Ranking nanobody variants against a HicA family toxin

The target was a bacterial addiction module toxin of the HicA family: MPKQRRLTPPEAESMLLKAGFRMVRSKGSHRIYMKDGIRIVLPFHTGEMLHPKIVKQVLKGIDKSKNESVGGPGR

The starting binder was a nanobody (VHH) of 117 residues: QLQLVESGGGLVQAGGSLRLSCTASGSVYAMGWFRQGPGKEREFVAVIMWSSGKAYYVDSVKGRFTISRDNAKNTLYLQMNSLKSEDTAVYYCAAFVGTSDAGYVYWGKGTRVTVSS

The predicted pose of the binder on its target:
Amino acid sequence: MPKQRRLTPPEAESMLLKAGFRMVRSKGSHRIYMKDGIRIVLPFHTGEMLHPKIVKQVLKGIDKSKNESVGGPGR
Amino acid sequence: QLQLVESGGGLVQAGGSLRLSCTASGSVYAMGWFRQGPGKEREFVAVIMWSSGKAYYVDSVKGRFTISRDNAKNTLYLQMNSLKSEDTAVYYCAAFVGTSDAGYVYWGKGTRVTVSS
């Protein structure tokens, strides 16, 4: 039960994908996700935990992407 | 140091309902639920942004689960309706904290939800 266990790249990817982002490009160890013009980059090198800066960027990106702007999600 | 206290798990029949709670001892940016079913990796379920109240869900729970928060009690909830056997898992409360440029995640101990058919 480690309070210091950081978010992993696969966990962050799951959050992004379920929030409606999609991976649009892979560059080296980095994967780039986009939704509604918002771009998030996740480093996938070496099974490391995500740096706190990246964790904040993921959450900010999800928060900024809005669930839906018109007539429901359109799904 | 952030403390998280979870409650509300248990055994329930398929089609039934449960409400999970998680109280945080300090300020959070967002809170959410992850779950780990038997033999499975831990998966994202839902997250709510603390300030805006915006919520995001995995597709398999949309329309059945509702995440909410009570700012006054600093408490996260997950209302789970129309439960199915595949919802059986240990549910972990996650709290996202930090400064404007850094995010940290704290995890609860988990609470077990068993859905019997």

Residues are numbered sequentially along each chain, not by an antibody scheme. The site lay mainly on the target's helices and an adjoining loop. It offered a hydrophobic surface made of L7, M15, P52, V55, L59 and I62, along with charged residues such as R5, E11, K56, K60 and D63. The nanobody met it with both framework residues and its binding loops, or CDRs. All structures and binding effects here are predictions, and none of these binders was made or tested. Each candidate carried one mutation and was compared with the incumbent, the best design up to that point.

The first candidate carried D101Y in CDR3, where the aspartate had only grazed target P52, K53 and K56. It ranked about level with the starting design, which remained the incumbent. The tyrosine just brushed target K53, so the position probably lay too far toward the rim for either the charge or the ring to matter much.

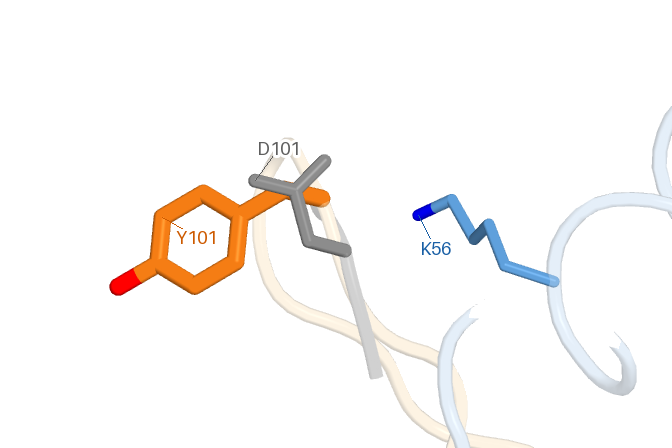
D101Y beside target K56, with the old side chain in gray, the new one in orange and target residues in blue. Only one of the repeated predictions is pictured each time, with dashes for its possible hydrogen bonds; the text follows the consensus of the predictions, so the two can differ.

Y106P replaced a tyrosine that made only slight contact with target K3. The modelled interaction got weaker, and the mutation was dropped. The proline found no steady partner, and the losses spread along the loop: binder T99 and G103 gave up their backbone hydrogen bonds to target K56 and P52, respectively, and binder Y104 no longer rested on that proline. Proline restricts the backbone and lacks an amide hydrogen, so it probably distorted CDR3.

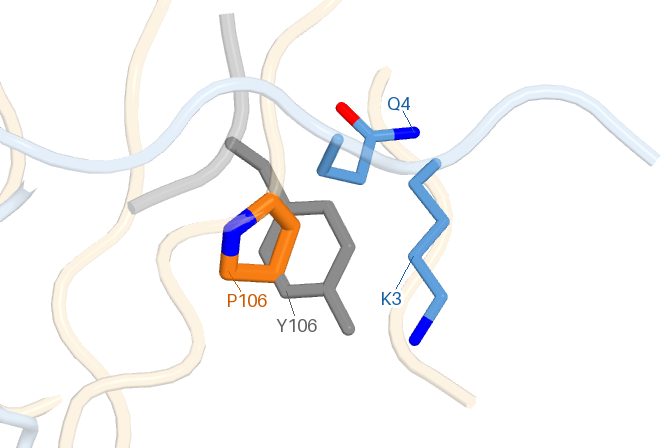
Y106P with target K3 and Q4.

F96E put glutamate in place of a phenylalanine nestled among target L7, M15, V55 and L59. This candidate was a far poorer predicted binder and was discarded. It could not be placed on the target with confidence, so its contacts were unknown. The likely cause was the loss of a large nonpolar contact, together with the cost of taking a charge out of water and surrounding it with hydrophobic side chains.

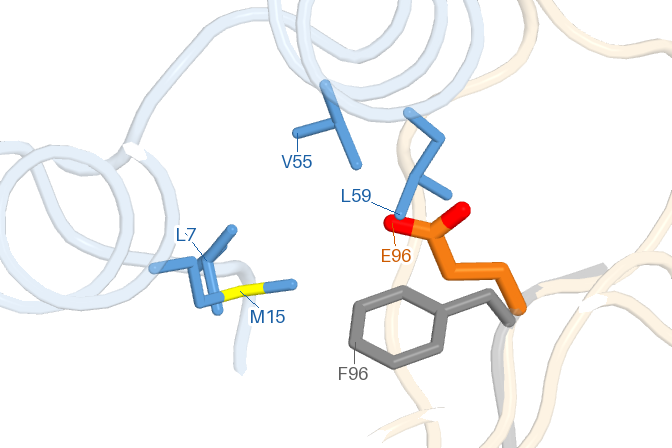
F96E, laid onto the earlier design's pose, with target L7, M15, V55 and L59.

In CDR2, M49D exchanged a methionine lying against target I62 and D63 for aspartate. It scored far below the incumbent and was not kept. No reliable binding arrangement emerged. Aspartate is short and charged, so it would probably have covered target I62 poorly while being repelled by the neighbouring D63.

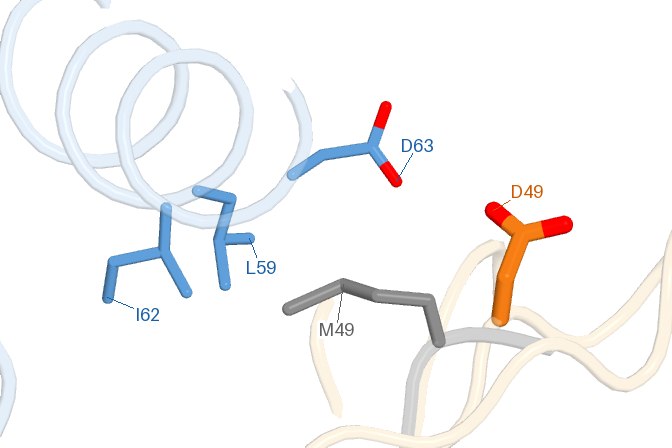
M49D with target L59, I62 and D63.

M49F changed the same methionine, still against target I62 and D63, to phenylalanine. The modelled interaction got stronger, and this candidate became the incumbent. The ring kept both contacts and also reached target L59. Elsewhere, binder Y29 now pressed against target D63 and hydrogen-bonded to it, and the backbone of binder S100 bonded to target K56. A hydrophobic side chain less flexible than methionine may have seated this part of the binder better on the helix.

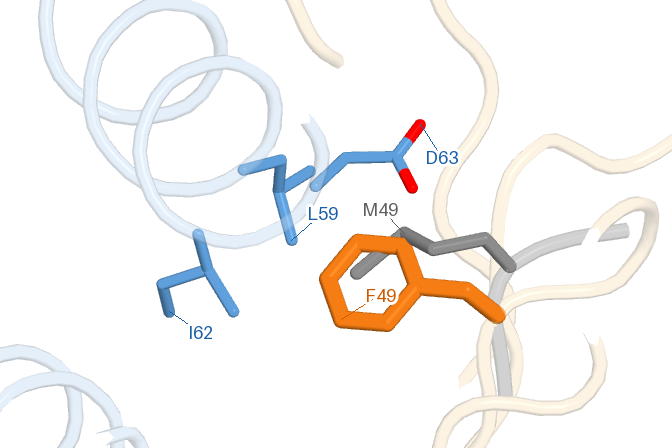
M49F with target L59, I62 and D63.

With F49 in place, D101Q substituted a neutral amide for the aspartate that skimmed target K53 and K56. Predicted binding was essentially unchanged, and the incumbent stayed. Glutamine touched the same lysines just as lightly, while binder R42 lost its packing against target R5. Although the aspartate sat near positive charges, it apparently gained little from them.

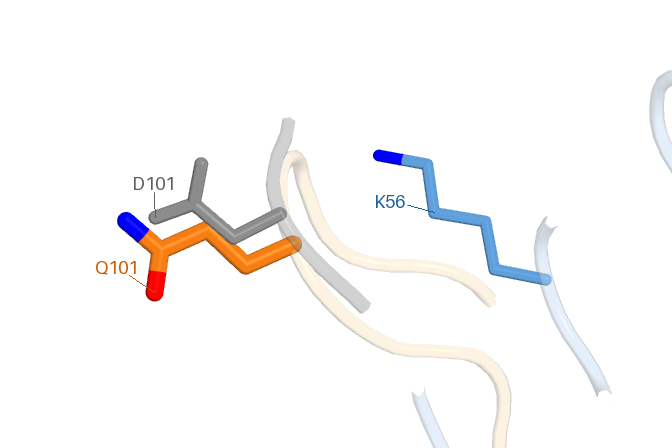
D101Q beside target K56.

S100R introduced a long, positive side chain where serine had hydrogen-bonded to target K56 through its backbone. The candidate scored about the same as the incumbent and was set aside. Arginine preserved the bond, although the packing of binder R42 on target R5 was again lost. A bond made by the main chain can survive a large change of side chain, which probably accounted for the tolerance.

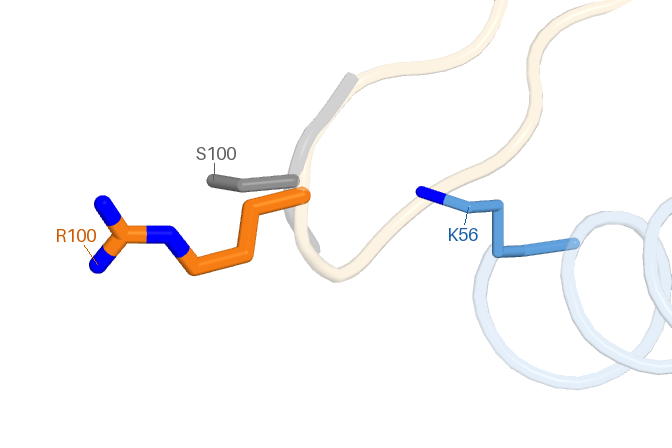
S100R beside target K56.

G98D added an acidic side chain at a CDR3 glycine that had no consistent contact with the target. The result was a better predicted binder, and it took over as incumbent. The aspartate formed salt bridges with target K56 and K60, while binder S100 lost its backbone bond to the first of these. The lysines lay about one helical turn apart, on the same face, and placing a negative charge within reach of both probably outweighed that loss.

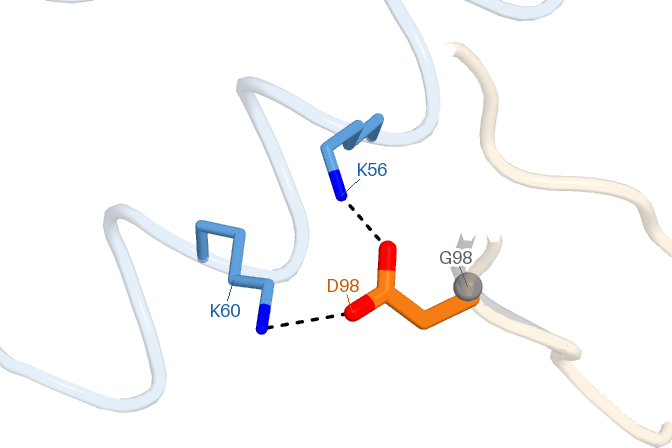
G98D with target K56 and K60.

D98Y then swapped that aspartate, with its salt bridges to target K56 and K60, for tyrosine. It ranked lower, so D98 was retained. The ring lay against both lysines but could not pair with their charges. Binder S100 regained its backbone bond and binder Y106 met target Q4, while binder Y29 lost contact with target K60. The comparison suggested that charge was worth more than packing at position 98.

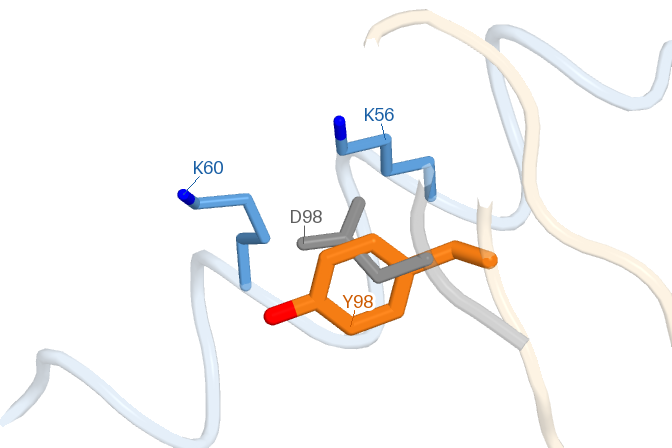
D98Y with target K56 and K60.

Y104R placed arginine where a tyrosine had rested on target P52. The modelled interaction held roughly steady, and the mutation was not carried forward. Arginine only grazed the proline, and binder A102 also lost its packing there, while the backbone bond from binder S100 to target K56 returned. Either the ring had contributed little, or the small changes offset one another.

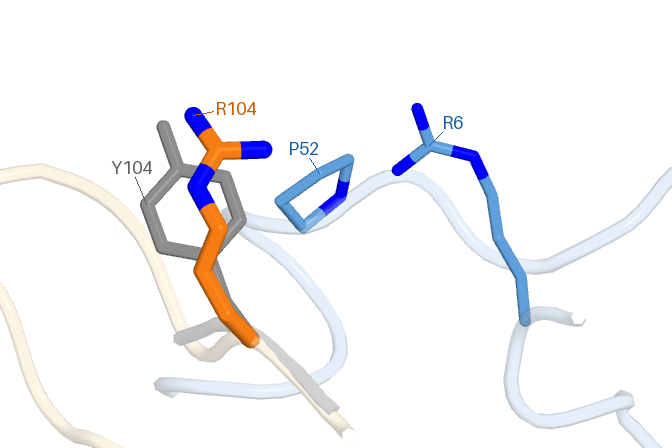
Y104R with target R6 and P52.

A102S added a hydroxyl group to an alanine that also sat against target P52. This candidate ranked alongside the incumbent without replacing it. Serine kept the contact and gained no hydrogen bond to the target. The two small side chains seemed to fill the space about equally well.

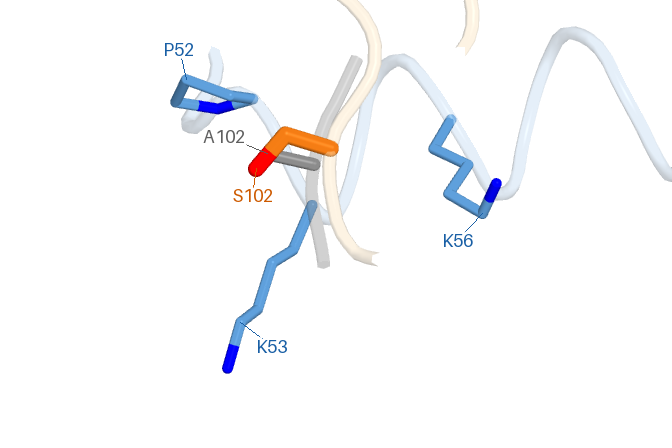
A102S with target P52, K53 and K56.

G103I put a branched hydrophobic residue at a glycine whose main chain was hydrogen-bonded to the main chain of target P52. It scored above the incumbent and succeeded it. Isoleucine kept that bond and settled against target V55, K56 and L59. Binder F96 also picked up contact with target V55, and binder S100 recovered its backbone bond to target K56. The new side chain probably filled space that glycine had left open over the nonpolar face of the helix.

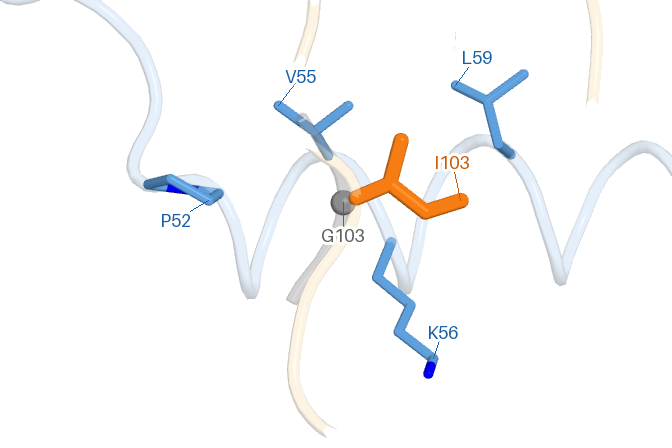
G103I with target P52, V55, K56 and L59.

D101Y was tried again, now on an incumbent carrying F49, D98 and I103, in which the aspartate still only brushed target K53 and K56. There was no clear change in predicted binding, and D101 stayed. This time the tyrosine lay against target H51 and K53, but binder S100 lost its backbone bond to target K56. Added contact at the rim may have been worth little, or may have been cancelled by that loss.

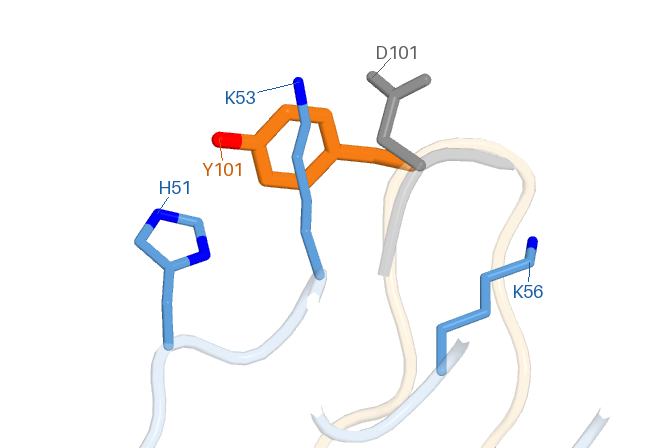
D101Y with target H51, K53 and K56.

K54L replaced a CDR2 lysine that donated a hydrogen bond to the backbone of target S65. The candidate was a comparable predicted binder and was not adopted. Leucine could not make that bond and leaned on target K66 instead. Hydrogen bonds at the edge of an interface compete with water, which may be why this one could be traded at so little cost.

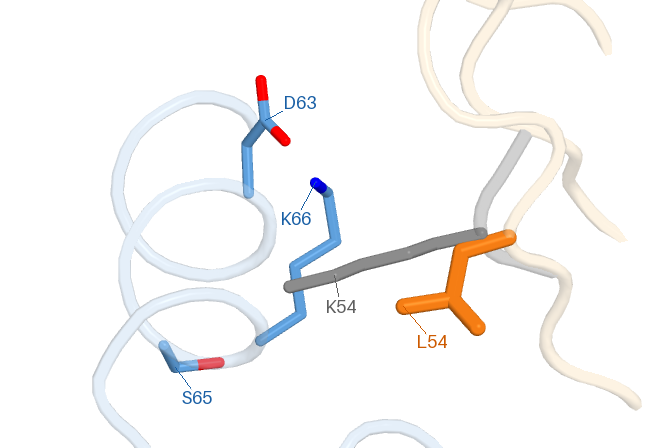
K54L with target D63, S65 and K66.

D98E lengthened by one carbon the acidic side chain that paired with target K56 and K60. It scored on a par with the incumbent, which kept its aspartate. Glutamate preserved the salt bridges and also packed along both lysines, and binder S52 gained a hydrogen bond to target D63. Taken with the glycine and tyrosine variants, this pointed to the negative charge as the useful feature, with some freedom in its reach.

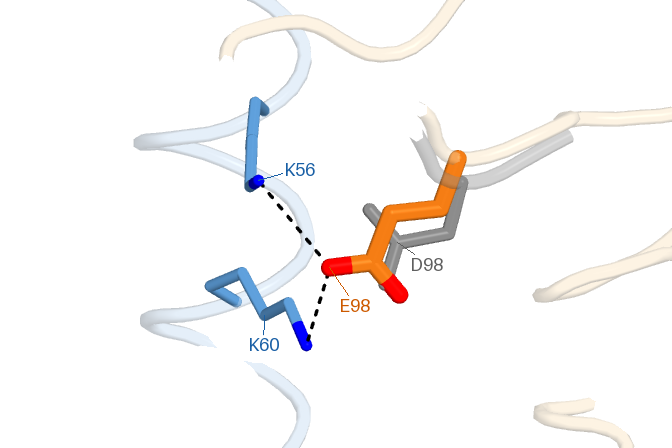
D98E with target K56 and K60.

T99Q altered a threonine whose backbone was hydrogen-bonded to target K56. The ranking hardly moved, and threonine was retained. Glutamine had no lasting contact with the target, but binder S52 bonded to target D63 and binder K54 met target N67. These gains may have balanced the loss, though the contacts did not settle the question.

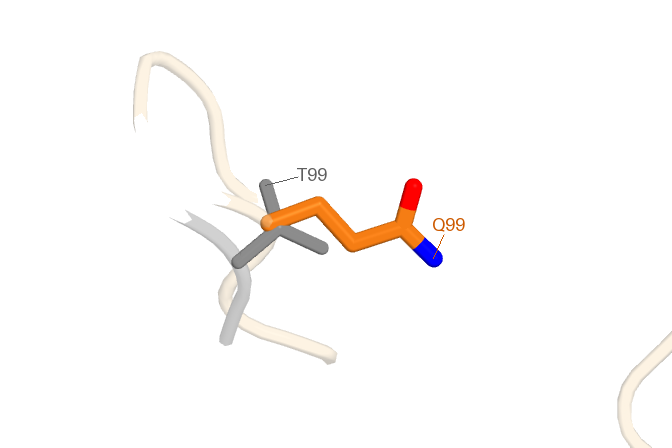
T99Q, with no target residue near enough to be drawn.

F49L substituted leucine for the phenylalanine covering target L59, I62 and D63. The modelled interaction was about as strong as before, and F49 stayed. Of those partners leucine kept only D63, while binder Y56 gained contact with target K18. This qualified the lesson of M49F, since neither the ring nor its reach to target L59 appeared essential in this background. Hydrophobic bulk may have been enough, but the contacts did not explain why leucine did as well while touching less.

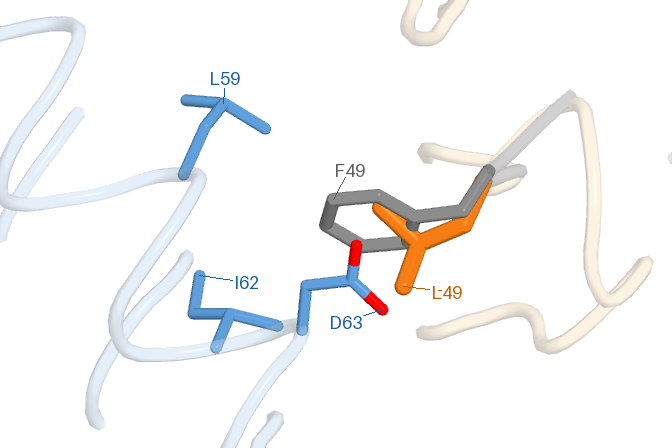
F49L with target L59, I62 and D63.

Y104L exchanged the tyrosine lying on target P52 for leucine. The candidate ranked about even with the incumbent, which stood. Leucine maintained the contact with the proline. Because arginine had also been tolerated while scarcely reaching it, side-chain packing at position 104 probably contributed little.

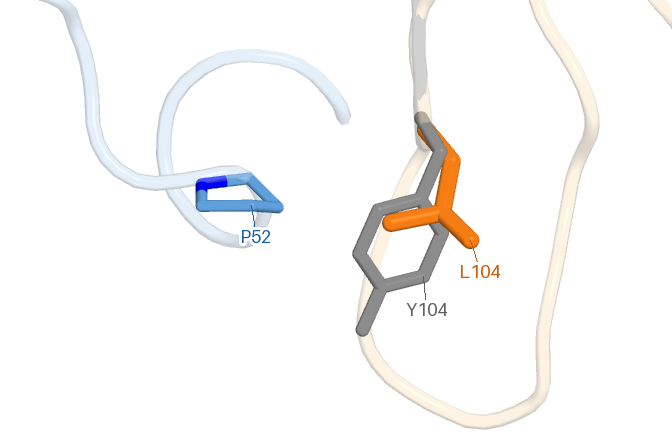
Y104L beside target P52.

The best design overall carried M49F, G98D and G103I, and ranked far higher than the start: QLQLVESGGGLVQAGGSLRLSCTASGSVYAMGWFRQGPGKEREFVAVIFWSSGKAYYVDSVKGRFTISRDNAKNTLYLQMNSLKSEDTAVYYCAAFVDTSDAIYVYWGKGTRVTVSS

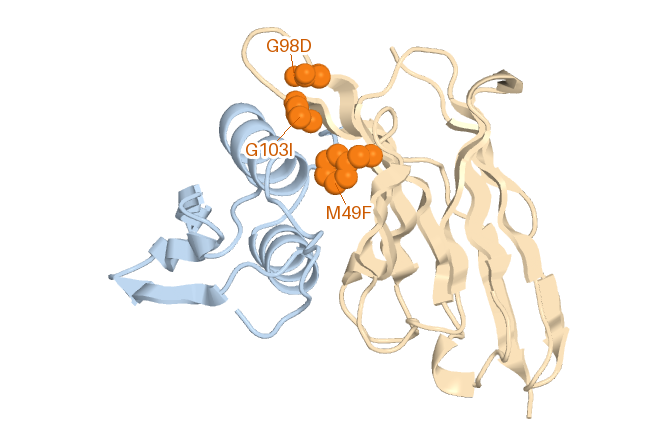
The whole final complex, with the target in pale blue, the binder in pale orange and the side chains that differ from the start as orange spheres.

The interface of this design was predicted with confidence. Around the mutated positions, binder F34 lay against target L7 and E11, binder F44 and V47 met target M15, and binder Y56 covered target A19 and I62. Binder R42 and D59 formed salt bridges with target E11 and K18, respectively, while binder Y29 hydrogen-bonded to target D63 and binder W107 to the backbone of target R5. None of these binder residues was varied, so their individual worth remained unknown.

Against this target, the predictions favored hydrophobic cover of the nonpolar surface, with a well-placed negative charge beside it. That meant phenylalanine at binder position 96 over target L7, V55 and L59, and isoleucine at 103 against target V55, K56 and L59. It also meant a bulky hydrophobic residue at 49, phenylalanine or leucine, near target I62 and D63, and aspartate or glutamate at 98 to pair with target K56 and K60.

The predictions disfavored acidic residues at binder positions 49 and 96, loss of the acid at 98, and proline at 106, where the shape of CDR3 seemed to be at stake. Binder positions 54, 99 to 102 and 104 accepted the substitutions tried without clear gain or loss. Negative charge was therefore favored only where it directly engaged the target's lysines, and was best kept away from the hydrophobic surface.